Side chains at the interface of a nanobody and a carrier domain

The target is a carrier domain-containing protein from Pseudomonadota.

Target sequence: MKTETMLIQILESVIGVKKVTGDTRFLDIGGNSLNLVEVLKQIKAKTGVAPSPRLFFDKTRSTVAALSAEIDTLREMSSAAAPVAG

Starting nanobody binder, numbered sequentially along the chain: EVQLVESGGGLVQPGGSLRLSCAASGFTLSDYIMAWFRQAPGKEREGVSGIDTGDGQTYYADSVKGRFTISSDNAKNTVYLQMNSLRPEDTAVYYCARIDLDPDGGSYYKRKWYWGKGTLVTVSS

The two are predicted to dock like this:
């Protein structure tokens, strides 16, 4: 499953919203410190990693697309797979 | 200009310890993900450890958990990798990396990687 699709599903389920896209920011759909706890638990359960909670409140790095890329980076740092181009 | 300079590699016996340093210049460490990767001869480069320098959250490959510790000293602009209980399979060139997300305004984010030149660690009798 693509990381972005997984994150959309988690956010829609936990926050109870629709029409989440890659450009959606966590705070703009009702994300807060309380529901973030459950979001992070579900991300960790599915991927083995969790991004820093502070990124979910960042003005430029809290979109679904940005958070998904961060999750992918964290998975690469924790695995034997080679990093993409560098 | 972003520069990353690794040091601390060398020859060490199995069971020994080394501490790698990554001196950063051209940027301040805060709010970046910094990582160590390694590449053994004939193998793919693999992730070892990472740290979010903003809040200190750390990440480790399963093969090094409990043996390696990543840390940062933001005042010295330096990231460290403490390697304990070294094994022959830890032999590799170790690279420090800074990983950025490049928000170019489109619907696709491209990760940018800044790499050091590497430092050789040899674990052998």
């Amino acid at each position: 499953m693509k990381t972005e699709t997984m994150l959309i599903q988690i956010l829609e389920s936990v926050i109870g919203v629709k029409k989440v896209t890659g450009d959606t920011r966590f705070l703009d759909i009702g994300g807060n410190s309380l529901n973030l706890v459950e979001v992070l638990k579900q991300i960790k359960a599915k991927t083995g990693v969790a991004p820093s909670p502070r990124l979910f409140f960042d003005k430029t790095r809290s979109t679904v697309a940005a958070l998904s890329a961060e999750i992918d980076t964290l998975r690469e740092m924790s695995s034997a797979a080679a990093p993409v181009a560098g | 200009e972003v520069q990353l300079v690794e040091s601390g590699g060398g020859l060490v016996q199995p069971g020994g310890s080394l501490r790698l340093s990554c001196a950063a210049s051209g940027f301040t460490l805060s709010d970046y993900i910094m990582a160590w990767f390694r590449q053994a001869p004939g193998k793919e480069r693999e992730g070892v450890s990472g740290i979010d320098t903003g809040d200190g959250q750390t990440y480790y490959a399963d093969s090094v958990k409990g043996r390696f510790t990543i840390s940062s000293d933001n005042a010295k602009n330096t990231v460290y990798l403490q390697m304990n209980s070294l094994r022959p399979e830890d032999t590799a060139v170790y690279y420090c990396a800074r990983i950025d997300l490049d928000p170019d305004g489109g619907s696709y984010y491209k990760r940018k990687w800044y790499w050091g030149k590497g430092t050789l660690v040899t674990v052998s009798s």

Every structure and outcome here is a computed prediction, and none comes from a binding measurement.

1. What happens with threonine in place of the binder's Asp52 and leucine in place of its Tyr109? Asp52, in CDR2, only grazes the target's Ser52 and Arg54, while Tyr109, in CDR3, rests on the target's helical Ala65 and Ala66. The mutant ranks lower than the starting design, which is kept. It has no reliable pose, so the loss could come from removing the charge, the ring or both.

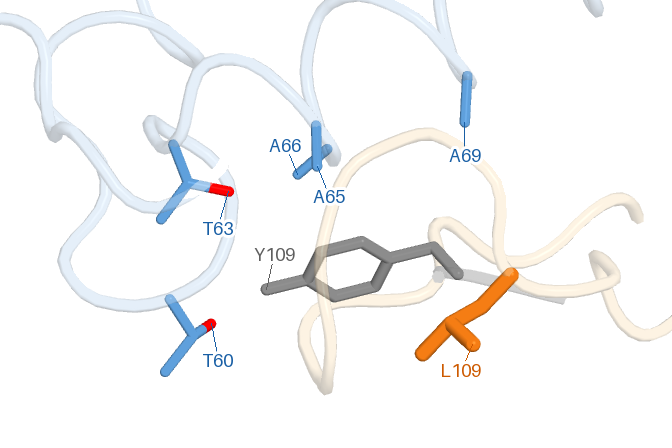
Leucine in place of Tyr109, overlaid on the earlier pose near the target's Ala65, Ala66 and Ala69, with the old side chain gray, the new one orange and target residues blue. The close-ups each come from a single predicted structure, whose polar contacts are dashed; the text goes by what most predictions agree on, which may be fewer bonds.

2. How does the binder fare with leucines in place of Gly50 and Gly54? These CDR2 glycines lightly touch the target's Met77 and Arg54, respectively. This pair ranks lower and is dropped. The model cannot place the mutant with confidence. Glycine takes little room and permits unusual backbone angles, so either leucine might crowd the site or distort the loop.

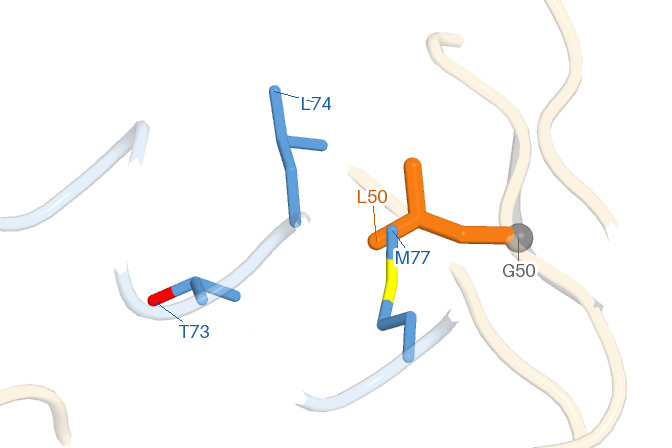
Leucine in place of Gly50, overlaid on the earlier pose beside the target's Thr73, Leu74 and Met77.

3. What comes of glycine in place of Ser107 and tyrosine in place of Trp113, both in CDR3? Ser107 brushes the target's Asp23 and Ala65, and Trp113 brushes its Glu76 and the tail from Val84 to Gly86. Ranking higher, the mutant becomes the best design so far. Tyr113 hydrogen-bonds to the target's Glu76 and lies against Pro83, while Gly107 still grazes Ala65. The binder's Ile99, Tyr109 and Arg111 gain packing on the target's Met77, Ala69 and Thr73, respectively, though its Asp55 stops packing on Arg54. The tyrosine hydroxyl plausibly helps, but its effect cannot be separated from the glycine's.

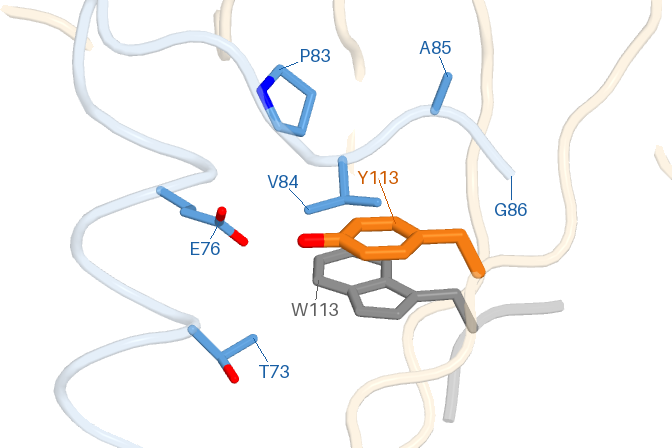
Tyrosine in place of Trp113, with the target's Glu76, Pro83 and Val84.

4. What is the effect of glutamate in place of the binder's Asp55 and arginine in place of its Gly107? Asp55, in CDR2, hydrogen-bonds to the target's Ser52, and Gly107 just reaches the target's Ala65. The result ranks much lower, and neither replacement stays. No trustworthy pose emerges. The longer acid may overshoot the serine, or the bulky arginine may disturb CDR3.

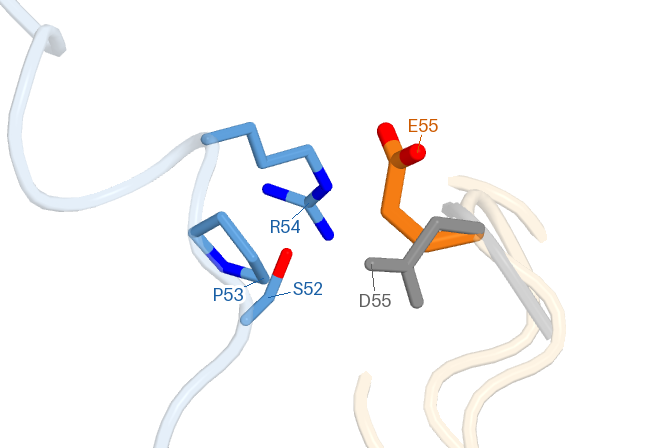
Glutamate in place of Asp55, overlaid on the earlier pose near the target's Ser52, Pro53 and Arg54.

5. How do tryptophans in place of the binder's Asp52 and Tyr59 compare? Asp52 now forms a salt bridge with the target's Arg54, although it sits near the like-charged Glu70. Tyr59, also in CDR2, lies against the target's Val49, Leu74 and Met77 and hydrogen-bonds to the backbone of Ala50. This mutant ranks much lower and is set aside. Its pose is uncertain, but tryptophan offers neither the acid's charge nor the tyrosine's hydroxyl, and its bulk may not fit at either site.

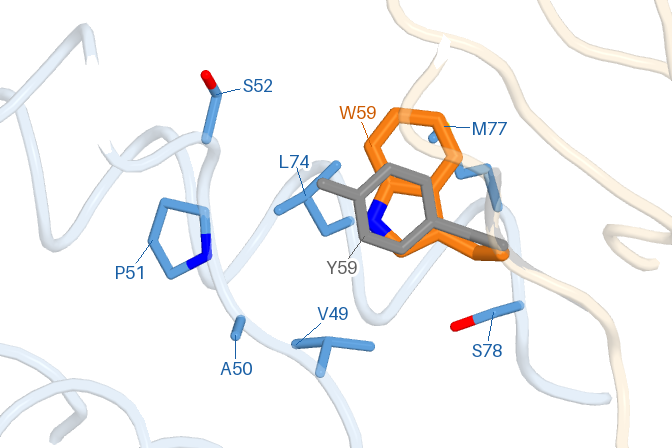
Tryptophan in place of Tyr59, overlaid on the earlier pose with the target's Val49, Ala50, Leu74 and Met77.

6. What does leucine in place of the binder's Ile33 do? This CDR1 isoleucine sits against the target's Met77. The mutant ranks much higher and takes over as the best design so far. Leu33 reaches the target's Thr73 and Leu74 as well as Met77, while the binder's Tyr59 gives up its contact with Met77. The two side chains have the same size, so shape is the likely explanation: leucine branches farther from the backbone and seems to fit this largely nonpolar helix face more closely.

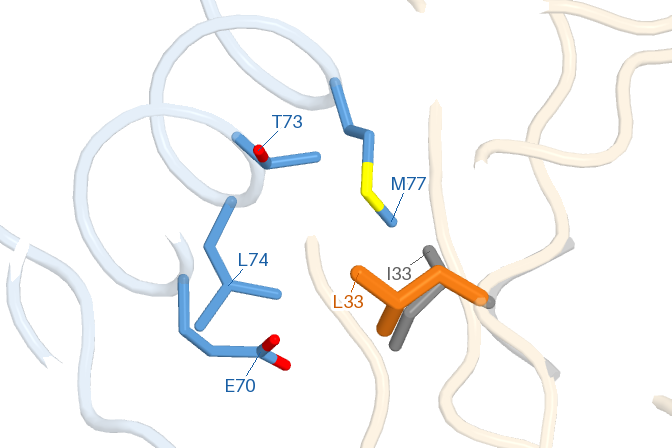
Leucine in place of Ile33, with the target's Thr73, Leu74 and Met77.

7. What follows from tyrosine in place of the binder's Arg111? This CDR3 arginine lies along the target's Thr73 and makes a salt bridge with Glu76. On its own, the replacement ranks much lower, so arginine stays. The mutant has no dependable pose. A rigid, neutral ring probably cannot stand in for a flexible chain that both packs on the helix and carries a positive charge to its acid.

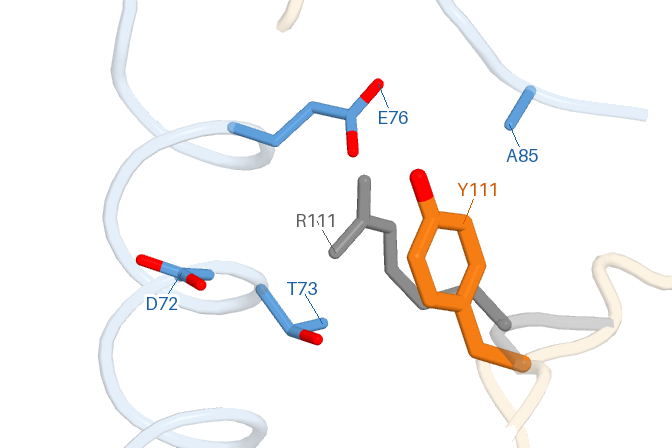
Tyrosine in place of Arg111, overlaid on the earlier pose near the target's Asp72, Thr73 and Glu76.

8. Where does serine in place of the binder's Asp52 leave the design? The aspartate has an attractive partner in the target's Arg54 and a repulsive neighbour in its Glu70. The mutant ranks much lower and is discarded. Ser52 of the binder still hydrogen-bonds to Arg54, but the salt bridge is gone. That charge pairing seems worth more than relief from Glu70, a reading consistent with the mutants carrying neutral threonine or tryptophan here.

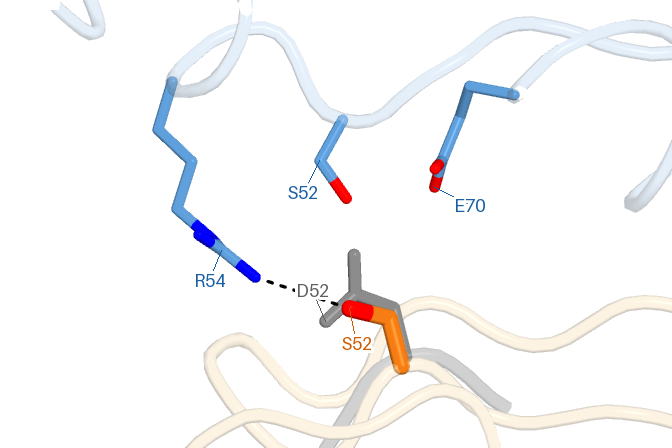
Serine in place of Asp52, with the target's Ser52, Arg54 and Glu70.

9. What about proline in place of the binder's Gly54 and isoleucine in place of its Gln57? In CDR2, Gly54 skims the target's Arg54, and Gln57 hydrogen-bonds to the backbone of the target's Ala50. The mutant ranks about level with the best design so far and is not adopted. Pro54 packs on Arg54, Ile57 packs on the target's Ser52, and the backbone of the binder's Gly47 gains a hydrogen bond to the target's Ser79. However, the binder's Asp31 loses its salt bridges to the target's Arg54 and Arg61, and the binder's Glu46 leaves Ala80. Gains and losses may roughly cancel.

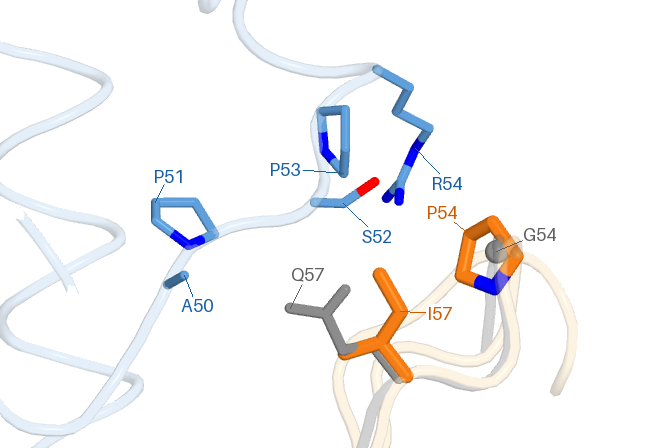
Proline in place of Gly54 and isoleucine in place of Gln57, with the target's Ala50, Ser52 and Arg54.

10. How do prolines in place of the binder's Gly54 and Arg111 fare? The glycine is in slight contact with the target's Arg54, while the arginine engages Thr73 and Glu76. Together they rank much lower and are not kept. No pose is predicted with confidence. Since Pro54 was tolerated alongside Ile57, suspicion falls on Pro111, which removes a charge and constrains the CDR3 backbone.

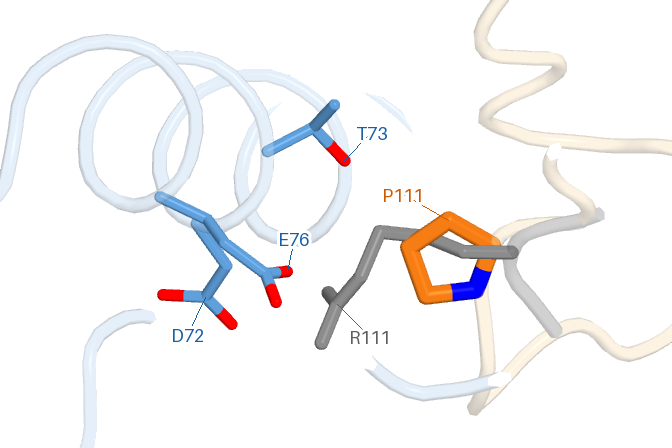
Proline in place of Arg111, overlaid on the earlier pose near the target's Asp72, Thr73 and Glu76.

11. What happens with serine in place of the binder's Tyr109? The ring covers the target's Ala65, Ala66 and Ala69. This single replacement ranks much lower, and tyrosine is retained. The mutant's placement is uncertain. Alanines leave a shallow, nonpolar patch on a helix, which a small polar serine would probably leave uncovered.

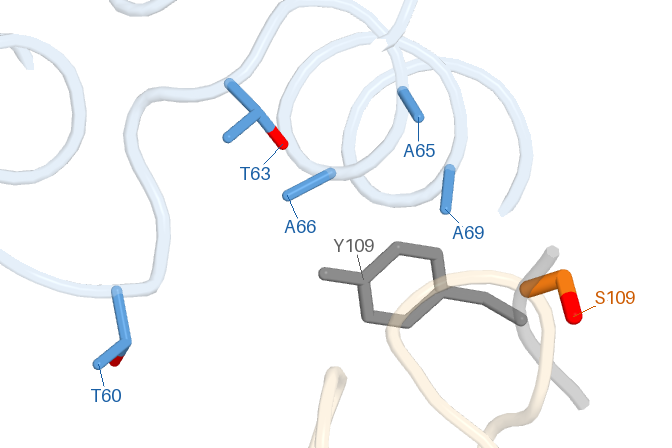
Serine in place of Tyr109, with the target's Ala65, Ala66 and Ala69.

12. What is the result of isoleucine in place of the binder's Gln57 and lysine in place of its Tyr113? Gln57 bonds to the target's Ala50 backbone, while Tyr113 hydrogen-bonds to the target's Glu76 and rests on Val84. The mutant ranks lower, leaving the best design so far unchanged. Ile57 again packs on the target's Ser52 and Lys113 forms a salt bridge with Glu76, but the binder's Ser49 loses a backbone hydrogen bond to the target's Met77. The lysine is the likelier cause, as Ile57 was tolerated before. An exposed salt bridge may not repay the loss of the ring.

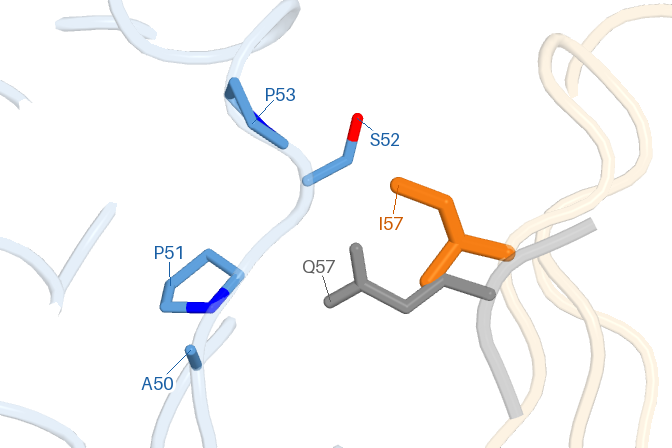
Isoleucine in place of Gln57, with the target's Ala50, Pro51 and Ser52.

13. How does leucine in place of the binder's Tyr109 do by itself? The tyrosine spans the target's Ala65, Ala66 and Ala69. The design ranks much lower, so the replacement is dropped. Leu109 holds Ala65 and Ala66 but misses Ala69. The binder's Tyr59 regains the target's Met77, while its Ser49 loses the backbone bond to that residue. Taken with the serine result, this suggests that the patch needs a broad side chain as well as a nonpolar one.

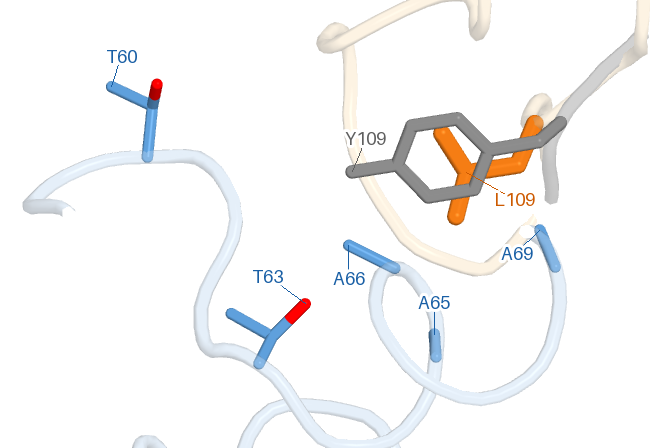
Leucine in place of Tyr109, with the target's Ala65, Ala66 and Ala69.

14. What comes of isoleucine in place of the binder's Gln57 and leucine in place of its Asp102? Gln57 hydrogen-bonds to the target's Ala50 backbone, whereas Asp102, in CDR3, has no lasting contact with the target. This combination ranks higher and is the new best design so far. Ile57 trades the hydrogen bond for packing on the target's Ser52, and Leu102 makes no lasting contact either. Removing a negative charge might help near an acidic helix, but neither replacement is tested alone.

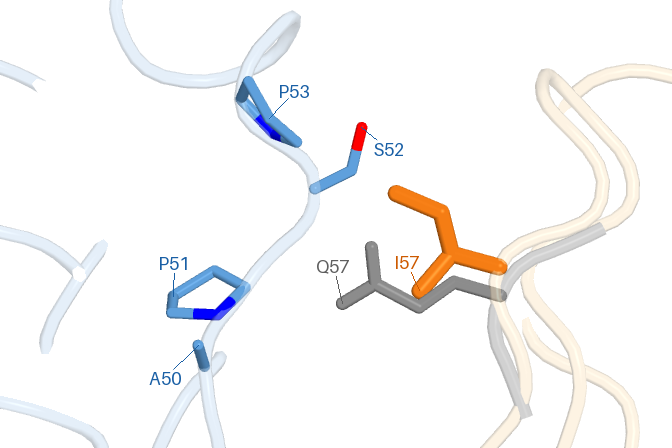
Isoleucine in place of Gln57, with the target's Ala50, Ser52 and Pro53.

15. In this background, what is the effect of prolines in place of the binder's Gly54 and Arg111? Gly54 grazes the target's Arg54, and Arg111 here packs on the target's Thr73. The mutant ranks lower and is not carried forward. Pro54 packs on Arg54, but Pro111 scarcely reaches Thr73, and the binder's Leu33 loses Thr73 too. The binder's Asp31 again loses its salt bridges to the target's Arg54 and Arg61, as in mutant 9, which points to the shared Pro54. Both prolines may therefore have a cost.

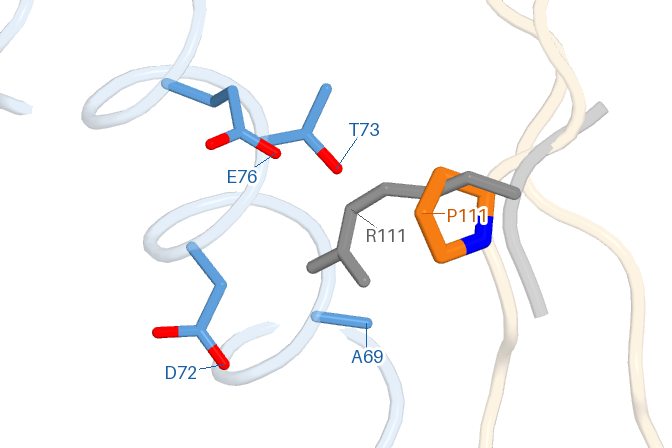
Proline in place of Arg111, with the target's Ala69, Thr73 and Glu76.

16. What happens with lysines in place of the binder's Tyr32 and Tyr108? Neither tyrosine, in CDR1 and CDR3 respectively, touches the target consistently. The mutant ranks higher, and both replacements are kept. Neither lysine makes a steady contact, and the binder's Leu33 loses its packing on the target's Leu74, so the contacts do not explain the gain. Longer-range attraction to the target's acidic residues is one possibility.

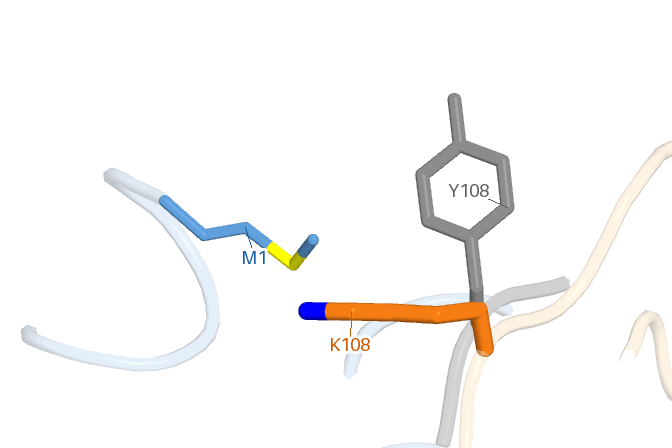
Lysine in place of Tyr108, with the target's Met1.

Mutant 16 is the best design overall. It ranks much higher than the start, and its interface is predicted with confidence. It carries Lys32, Leu33, Ile57, Leu102, Gly107, Lys108 and Tyr113.

Final sequence: EVQLVESGGGLVQPGGSLRLSCAASGFTLSDKLMAWFRQAPGKEREGVSGIDTGDGITYYADSVKGRFTISSDNAKNTVYLQMNSLRPEDTAVYYCARIDLLPDGGGKYKRKYYWGKGTLVTVSS

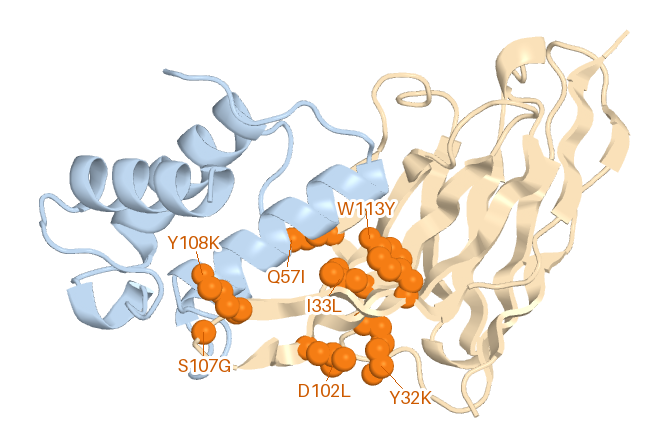
The whole final complex, with the target pale blue, the binder pale orange and side chains that differ from the start as orange spheres.

The predictions favor a binder that covers the target's helix from Ala65 to Met77 with well-fitted nonpolar surfaces. Leucine at binder position 33, against Thr73 and Met77, is the only gain traced to a single replacement. The binder's Ala35, Ile99 and Leu101 extend this packing, and its framework Val48 and Ser49 make backbone hydrogen bonds with Met77. The target's alanine patch favors the broad ring of Tyr109 over leucine or serine.

Around this core, the predictions favor matched charges and hydrogen bonds. The target's Arg54 pairs with the binder's Asp31, Asp52 and Asp55, and its Glu76 with the binder's Arg111 and Tyr113. The target's loop from Val49 to Ser52 takes the binder's Tyr59 and accepts Ile57.

The clearest things to avoid are losing the acid at binder position 52, the ring at 109 or the arginine at 111. Bulk at 50, 54, 59 or 107, a longer acid at 55 and lysine at 113 also appear in lower-ranking designs, but only in paired replacements, so those cautions are less certain.